Editing an antibody Fv against a DUF4242 domain-containing protein

The surface this antibody covered on its target, a DUF4242 domain-containing protein from Sphingobacteriaceae, had three parts: a loop offering a histidine and exposed backbone, a neighbouring loop bearing leucine and isoleucine, and a patch of strands beside the N-terminus.

Target sequence: MENFPELNDSQVVLLRADVNTGHILDEEFNLAINEHQKVFTLFDAAEAALLFAKEILSKNPKVECVIYKKGRTMLYHITPENVHL

Starting antibody: VH: EVQLQESGPSLVKPSQTLSLTCSVTGDSVALNQWSWIRKFPGNKLEYMGYIGVGGTTKYHPSLKSRISITRDTSKNQHYLQLSSVTTEDTATYYCANWLGEYWGEGTLVTVSA VL: DIVLTQSPATLSVTPGDSVSLSCRASQSIEKYFHWYQQKSHESPRLLIKYATTRLSGIPSRFSGSGSGTDFTLSINSVETEDFGMYFCQQFKTNPSTFGGGTKLEIK

This is the structural model for those sequences.
């Protein structure tokens, strides 16, 4: 899995996983087997990442997303169960 | 280097709750998925369950009523609780990252009256 | 549950021999499959992830092949440090399951 990127105070990153199996997915929704696959999607603000996560789940209902801020702290966990909230 | 270390009691009485801690160094518990596996006498491995990146858990169906896997991201630890143990729960317990790249040394837990 | 059947149960060889270990799944698990080595008194060591991808630091004499239901771990020119137990694992279906193991021992 690629390294967690350096973030400033406003930036966040989004990570994808298969909600049933736990497999980490890359940005093309393929299994992330190799370190060269990109798994983190960078955003300049959490609001953009949230909208993007909701769009992902609307098209890929078996995916969950986690949004992290600086310091690897989870801000949001977007799942099929909570995506409408 | 990523290192995992199990800690907890080596002897537990039947009907009690088995509680183990996995301490992780060199990697972030918050960014990864973490598993508990046990090895019975006779070299049989059983995957007990994992905690995912968002804190969602998946458990072996036969353990679902008795098992809890949790994490504390501020302490960089994850935990196993197994309630109502019997002698059949005697095993060596391992923590690992979900992919299985890093394993703790394992801890033998004996369930005996 | 997906059953993984490993064969042979025991494989006795002389250092320098080349061997193949088999693992068969009761239904297709695609490439959601791992090979582990476990020596006496040690923790499992992941050798091959996703059926064919060798981990960094694992000697090139180890290779994995297969997908679906039939998987093979090959060891070219077994060395003395290779003796021990080998386990396969599937990660496609909950619960994840392991095979019963193959013991690789010195002849």
């Amino acid at each position: 899995m690629e390294n967690f990127p350096e973030l400033n105070d406003s930036q966040v990153v989004l990570l994808r996983a298969d909600v049933n199996t736990g497999h980490i997915l890359d940005e093309e929704f393929n299994l992330a087997i190799n370190e060269h696959q990109k798994v983190f999607t960078l955003f300049d603000a959490a609001e953009a990442a949230l909208l993007f996560a909701k769009e992902i789940l609307s098209k890929n209902p078996k995916v969950e997303c986690v949004i992290y801020k600086k310091g690897r702290t989870m801000l949001y966990h977007i799942t099929p169960e909570n995506v409408h909230l | 280097e990523v290192q995992l270390q199990e800690s907890g009691p080596s002897l537990v009485k039947p009907s009690q709750t088995l509680s183990l801690t996995c301490s992780v160094t060199g990697d972030s518990v918050a960014l990864n998925q973490w598993s508990w596996i046990r090895k019975f006498p006779g070299n049989k491995l059983e995957y007990m369950g994992y905690i995912g990146v968002g804190g969602t858990t998946k458990y072996h169906p036969s353990l679902k009523s008795r098992i809890s896997i949790t994490r504390d991201t501020s302490k960089n630890q994850h935990y196993l609780q197994l309630s109502s143990v019997t002698t059949e729960d005697t095993a060596t317990y391992y923590c690992a990252n979900w992919l299985g790249e890093y394993w703790g040394e394992g801890t033998l837990v004996t369930v005996s009256a | 549950d997906i059953v993984l059947t490993q064969s042979p149960a025991t494989l006795s060889v002389t250092p320098g021999d080349s061997v193949s270990l088999s693992c068969r799944a009761s239904q297709s698990i695609e490439k959601y499959f791992h090979w582990y080595q476990q020596k006496s008194h040690e923790s499992p060591r992941l050798l091959i992830k996703y059926a064919t991808t060798r981990l960094s630091g694992i000697p090139s004499r180890f290779s994995g092949s297969g997908s679906g239901t039939d998987f093979t771990l090959s060891i070219n020119s077994v060395e003395t440090e290779d003796f021990g137990m080998y386990f396969c694992q599937q990660f496609k279906t909950n619960p994840s399951t392991f095979g019963g193991g193959t013991k690789l021992e010195i002849k």

Residues are numbered sequentially along each chain. At the start, heavy-chain Gln33, Tyr50, Lys58 and Trp98 met the target loop from Asn20 to His23. The light chain also reached target His23 and covered Leu31 and Ile33, while heavy-chain CDR-H1 and CDR-H2 lay over the strands around target Val66 and Tyr68. Nothing here was measured: the structures were predicted, and each outcome came from comparing the computed interfaces.

Round 1. For the heavy-chain Ala30→Phe variant, binding was expected to be stronger than the starting design's. The alanine's backbone had hydrogen-bonded to target Tyr68, whereas the phenylalanine found no lasting partner. Elsewhere, heavy-chain Asn32 bonded to that tyrosine, heavy-chain Val53 reached target Glu64, and light-chain Asn94 bonded to the backbone of target Asn20, although some other packing was lost. The benefit may therefore have come from a resettling of the interface. This variant became the running best.

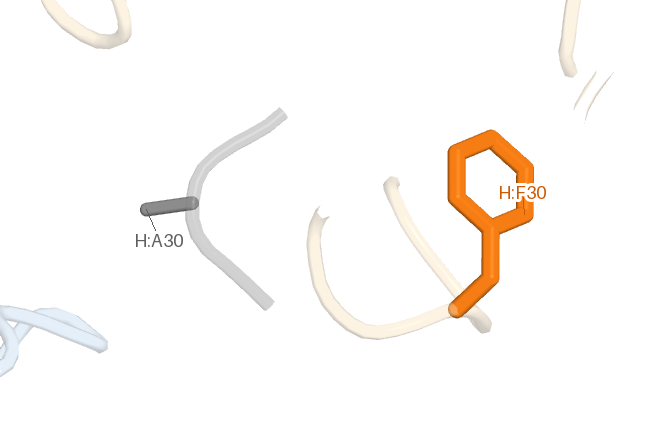
Heavy-chain Ala30→Phe, with the old binder laid onto the new pose, the old side chain gray and the new one orange; target residues, blue in other close-ups, are too distant to appear. Only one of the repeated predictions is pictured each time, with dashes for its possible hydrogen bonds; only those that persist from model to model count as bonds in the text.

Round 2. With heavy-chain Gln33→Tyr, the binder was predicted to hold the target far less firmly than the running best did. This CDR-H1 glutamine had rested against target Gly22 and hydrogen-bonded to its backbone. The tyrosine variant could not be placed reliably, perhaps because a large ring did not fit so close to the loop.

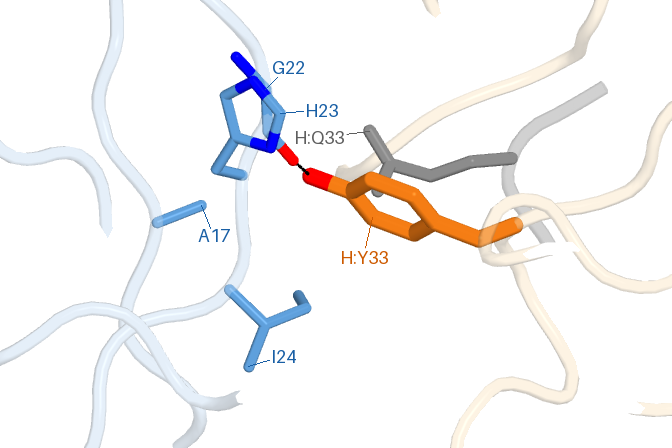
Heavy-chain Gln33→Tyr beside target Ala17, Gly22, His23 and Ile24.

Round 3. With heavy-chain Trp98→Glu, the modelled complex seemed about as tightly bound as the running best, and the edit was not kept. The CDR-H3 tryptophan had covered target Thr21, Gly22 and His23 and bonded to the Thr21 backbone. Glutamate touched only the histidine but hydrogen-bonded to it, suggesting that a polar contact there could compensate for broad aromatic packing.

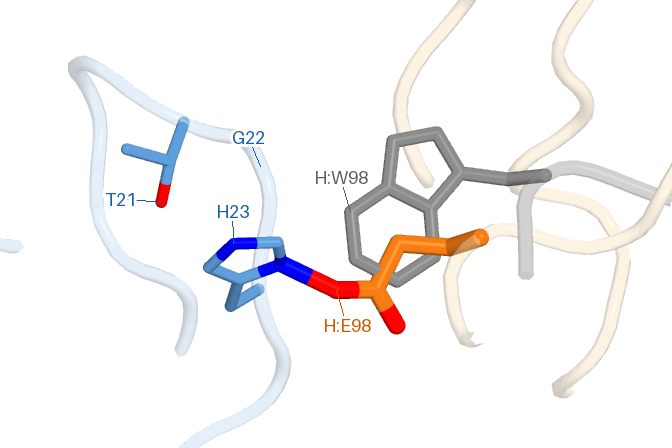
Heavy-chain Trp98→Glu with target Thr21, Gly22 and His23.

Round 4. The computed effect of light-chain Lys49→Asp on binding was severely detrimental. Although a framework residue, the lysine had lain against target Ile33 and hydrogen-bonded to its backbone. No dependable arrangement emerged with aspartate, which presumably lacked both the reach and the hydrogen-bond donor that lysine supplied.

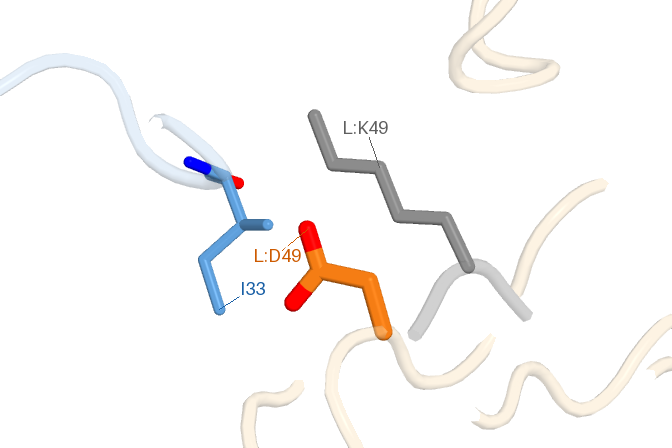
Light-chain Lys49→Asp next to target Ile33.

Round 5. When the binder took on heavy-chain Trp98→Ser, its engagement with the target was predicted to be greatly impaired. The tryptophan's packing across target Thr21 to His23 disappeared, and serine bonded to the histidine only through its own backbone. Unlike glutamate, this small neutral side chain apparently offered nothing to replace the ring.

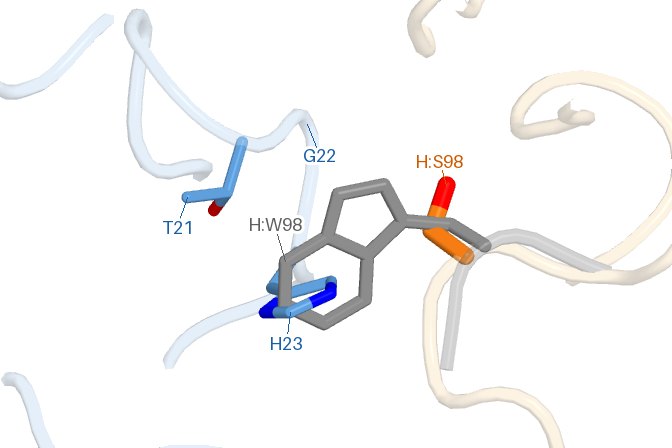
Heavy-chain Trp98→Ser near target Thr21, Gly22 and His23, with the old binder laid onto the new pose.

Round 6. In the heavy-chain Gln33→Thr/light-chain Phe91→Met variant, predicted recognition of the target was much poorer. The shorter threonine lost glutamine's hold on target Gly22, while methionine, in CDR-L3, kept the bond from its own backbone to target His23. Heavy-chain Tyr50 and Trp98 also lost their bonds to the backbone of target Thr21. A looser grip on this loop was a plausible cause, but neither edit could be blamed alone.

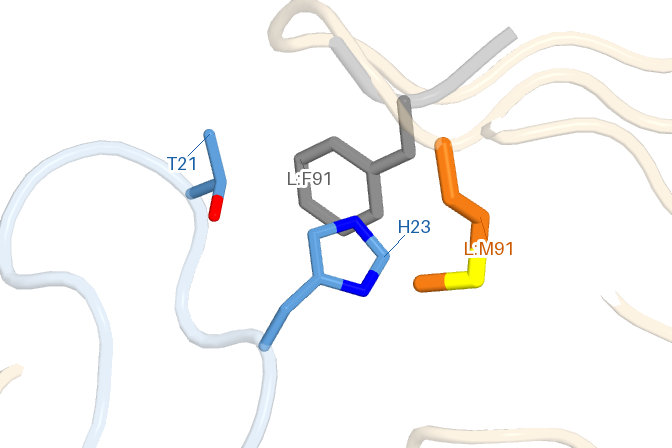
Light-chain Phe91→Met with target Thr21 and His23.

Round 7. For the heavy-chain Thr56→Ser variant, expected binding was on par with the running best's. Both side chains only grazed target His77 from CDR-H2, so threonine's extra methyl group probably contributed little. The threonine stayed.

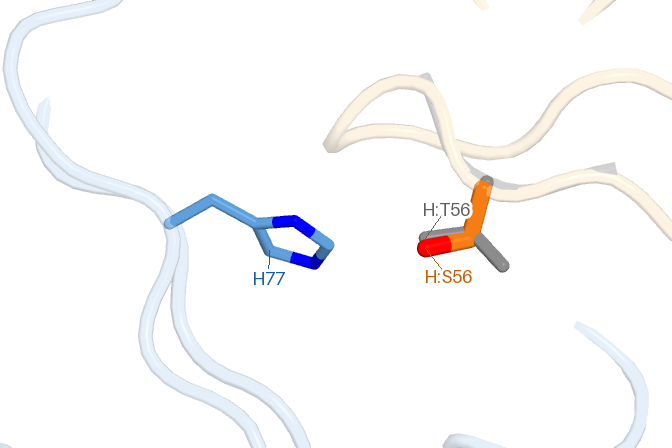
Heavy-chain Thr56→Ser beside target His77.

Round 8. With heavy-chain Tyr50→Arg, the modelled binder held the target less firmly. In the running best, this CDR-H2 tyrosine hydrogen-bonded along the backbone of target Asn20, Thr21 and Gly22 and leaned on Thr21. Arginine retained only the Thr21 bond. A flexible, charged side chain seemed less suited to this stretch than a hydroxyl positioned by a rigid ring.

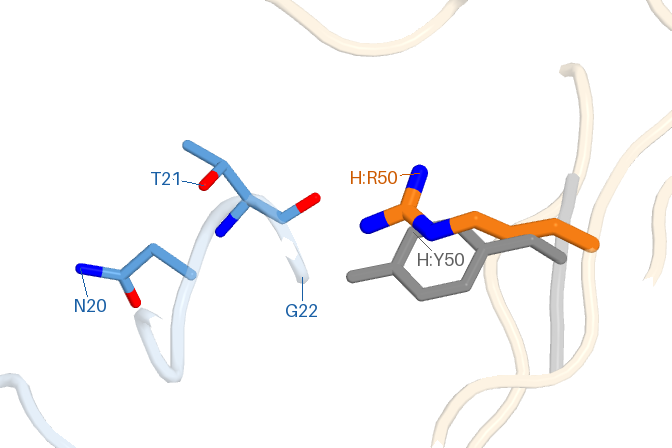
Heavy-chain Tyr50→Arg with target Asn20, Thr21 and Gly22.

Round 9. With heavy-chain Trp98→Asp, the predicted complex seemed far more tightly bound, and it became the running best. Aspartate exchanged the ring's broad coverage for a hydrogen bond and packing focused on target His23. Light-chain Phe91 also closed against that histidine, and heavy-chain Val53 traded target Glu64 for the hydrophobic Leu15 and Ile24. A carboxylate is a natural partner for histidine, but glutamate had made the same direct contacts without a gain. Aspartate's shorter reach may have let the surrounding surfaces fit better.

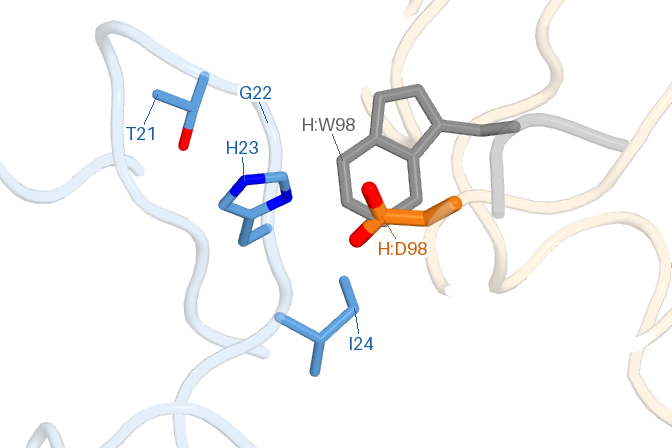
Heavy-chain Trp98→Asp alongside target Thr21, Gly22, His23 and Ile24.

Round 10. The effect of light-chain Lys92→Ser on predicted binding was essentially neutral. Either residue merely brushed target Thr21 from CDR-L3, and no other contacts changed, so length and charge appeared to matter little here. The edit was not carried forward.

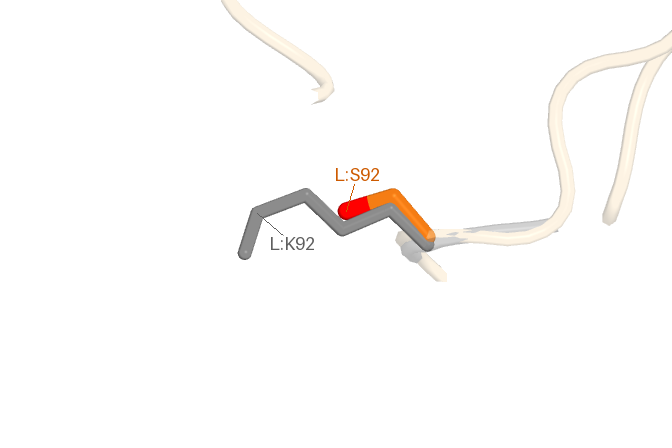
Light-chain Lys92→Ser, with no target residue near enough to be drawn.

Round 11. Once the binder took on heavy-chain Lys58→Thr, its engagement was expected to be badly impaired. In the running best, this CDR-H2 lysine hydrogen-bonded to the backbone of target Asn20. Threonine was probably too short to span that gap, although the variant's placement was too uncertain to confirm this.

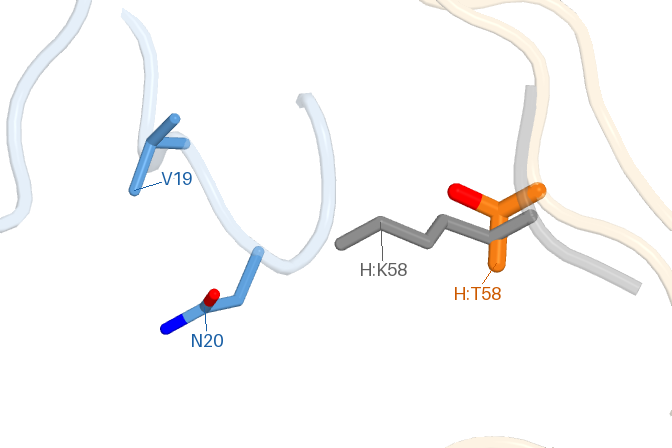
Heavy-chain Lys58→Thr near target Val19 and Asn20.

Round 12. In the light-chain Tyr50→Gln/Phe91→Trp variant, computed recognition was far poorer. The CDR-L2 tyrosine had covered target Leu31 and Ile33, but glutamine reached only Ile33. Tryptophan preserved phenylalanine's contacts with target His23 and Leu31. Nearby, light-chain Tyr32 and Lys49 stopped packing against target His23 and Ile33, respectively. Either the lost ring or the enlarged one could have disturbed the fit.

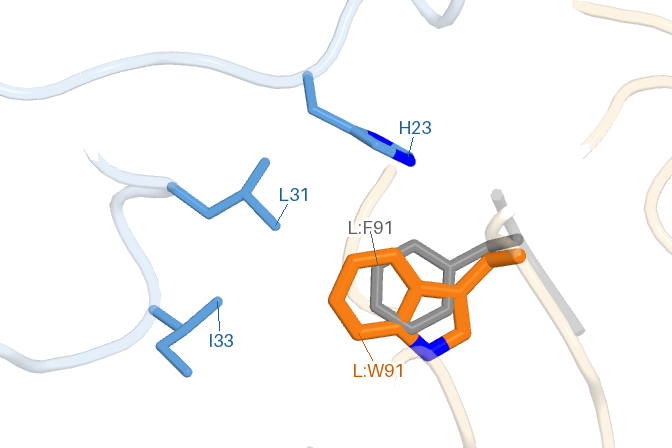
Light-chain Phe91→Trp with target His23, Leu31 and Ile33.

Round 13. For the heavy-chain Leu31→Phe variant, binding was predicted to roughly match the running best's. The CDR-H1 leucine touched target Phe4 and Tyr68, and phenylalanine extended this to Leu15, Phe40 and Arg72. The contacts did not explain why wider packing brought no benefit, and leucine was retained.

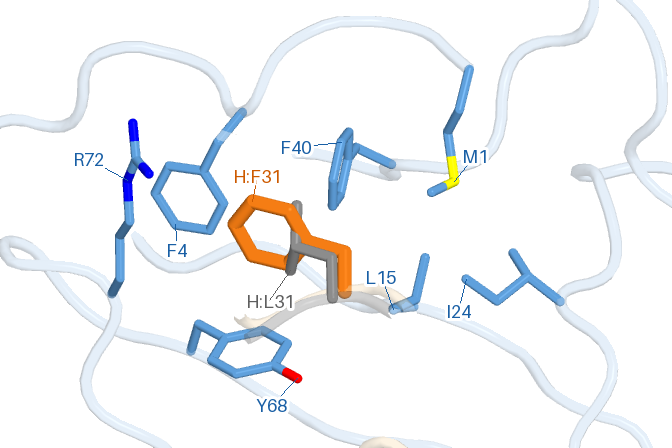
Heavy-chain Leu31→Phe among target residues including Phe4, Leu15, Phe40, Tyr68 and Arg72.

Round 14. With heavy-chain Ser28→Arg/Phe30→Asn, the binder was computed to hold the target more firmly, and both edits joined the running best. By this stage the phenylalanine had settled against target Phe4, Tyr68 and Arg72. Asparagine replaced that packing with hydrogen bonds, from its own backbone to Tyr68 and to the backbone of Arg72. The new arginine only skimmed target Arg72, where serine had made no stable contact, and heavy-chain Gln33 gained a bond to the backbone of target Thr21. The added hydrogen bonds may explain the gain, but neither CDR-H1 edit was tested alone.

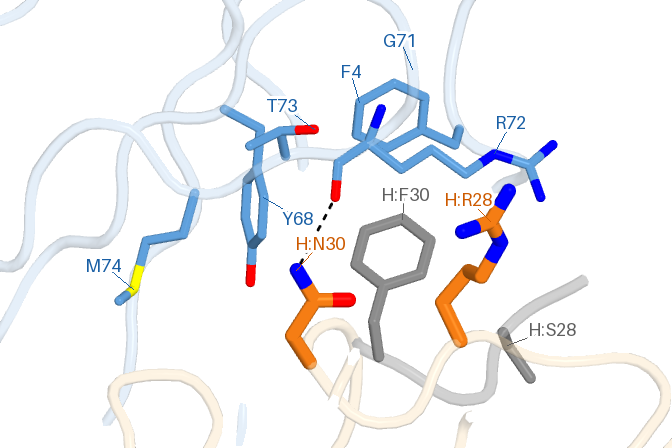
Heavy-chain Ser28→Arg/Phe30→Asn with target Phe4, Tyr68 and Gly71 through Met74.

Round 15. With light-chain Lys49→Trp/Phe91→Asn, the modelled complex seemed much more loosely bound. Tryptophan lay against target Leu31 and Ile33 but lacked lysine's bond to the Ile33 backbone. Asparagine bonded to target His23 and touched Thr21, yet gave up phenylalanine's packing against His23 and Leu31. Each edit removed a potentially useful interaction, and their effects could not be separated.

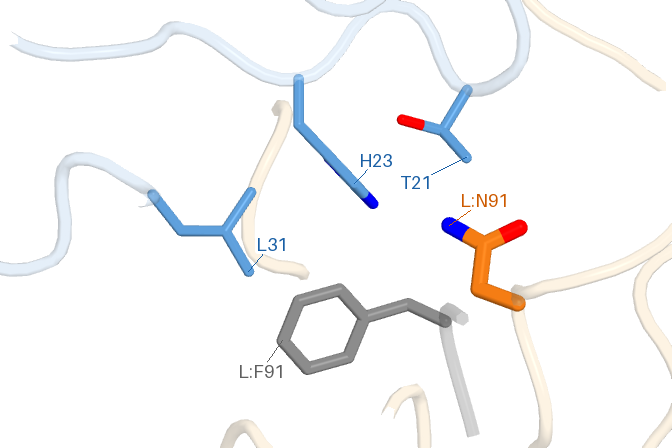
Light-chain Phe91→Asn beside target Thr21, His23 and Leu31.

Round 16. The predicted effect of light-chain Phe91→Arg on binding was strongly detrimental. Arginine still touched target His23, but lost the hydrogen bond from its own backbone to that residue and the contact with target Leu31. Heavy-chain Tyr50 also lost its bond to the backbone of target Thr21. A positive charge was probably a poor replacement for a ring lying between histidine and leucine.

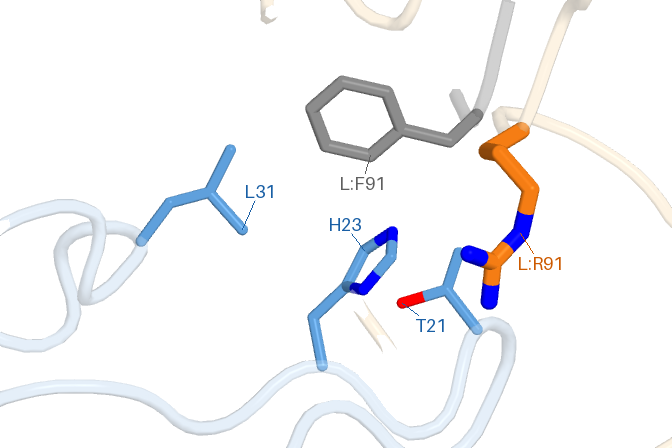
Light-chain Phe91→Arg with target Thr21, His23 and Leu31.

The best design overall came from round 14 and differed from the start by heavy-chain Ser28→Arg/Ala30→Asn/Trp98→Asp. Its interface was modelled with confidence, and its predicted binding was far stronger than the starting antibody's.

Final antibody: VH: EVQLQESGPSLVKPSQTLSLTCSVTGDRVNLNQWSWIRKFPGNKLEYMGYIGVGGTTKYHPSLKSRISITRDTSKNQHYLQLSSVTTEDTATYYCANDLGEYWGEGTLVTVSA VL: DIVLTQSPATLSVTPGDSVSLSCRASQSIEKYFHWYQQKSHESPRLLIKYATTRLSGIPSRFSGSGSGTDFTLSINSVETEDFGMYFCQQFKTNPSTFGGGTKLEIK

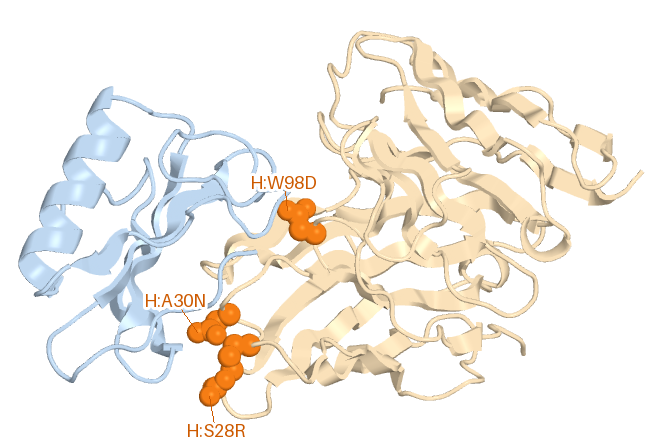
The whole final complex, with the target pale blue, the binder pale orange and the side chains that differ from the start as orange spheres.

The predictions favored a binder built around the target loop from Asn20 to His23. The histidine was best served by a short acidic side chain at heavy-chain position 98, with aromatic packing from light-chain Tyr32 and Phe91. The loop's backbone suited hydrogen-bonding side chains of the right reach: heavy-chain Gln33 and Tyr50, light-chain Asn94, and probably heavy-chain Lys58, although its contact did not persist in the final model.

On either side, the models favored light-chain Lys49 and Tyr50 over the target's Leu31 and Ile33 loop, and hydrophobic heavy-chain Leu31 and Val53 over the strands, with the polar heavy-chain pair Arg28 and Asn30 near target Arg72. They argued against tyrosine at heavy-chain position 33, arginine at 50, threonine at 58 and serine at 98, and against aspartate at light-chain position 49 or arginine at 91. Every variant that replaced light-chain Phe91 fared far worse, though only arginine was tested alone. Trimming side chains that hardly met the target, or enlarging heavy-chain Leu31, brought no predicted gain.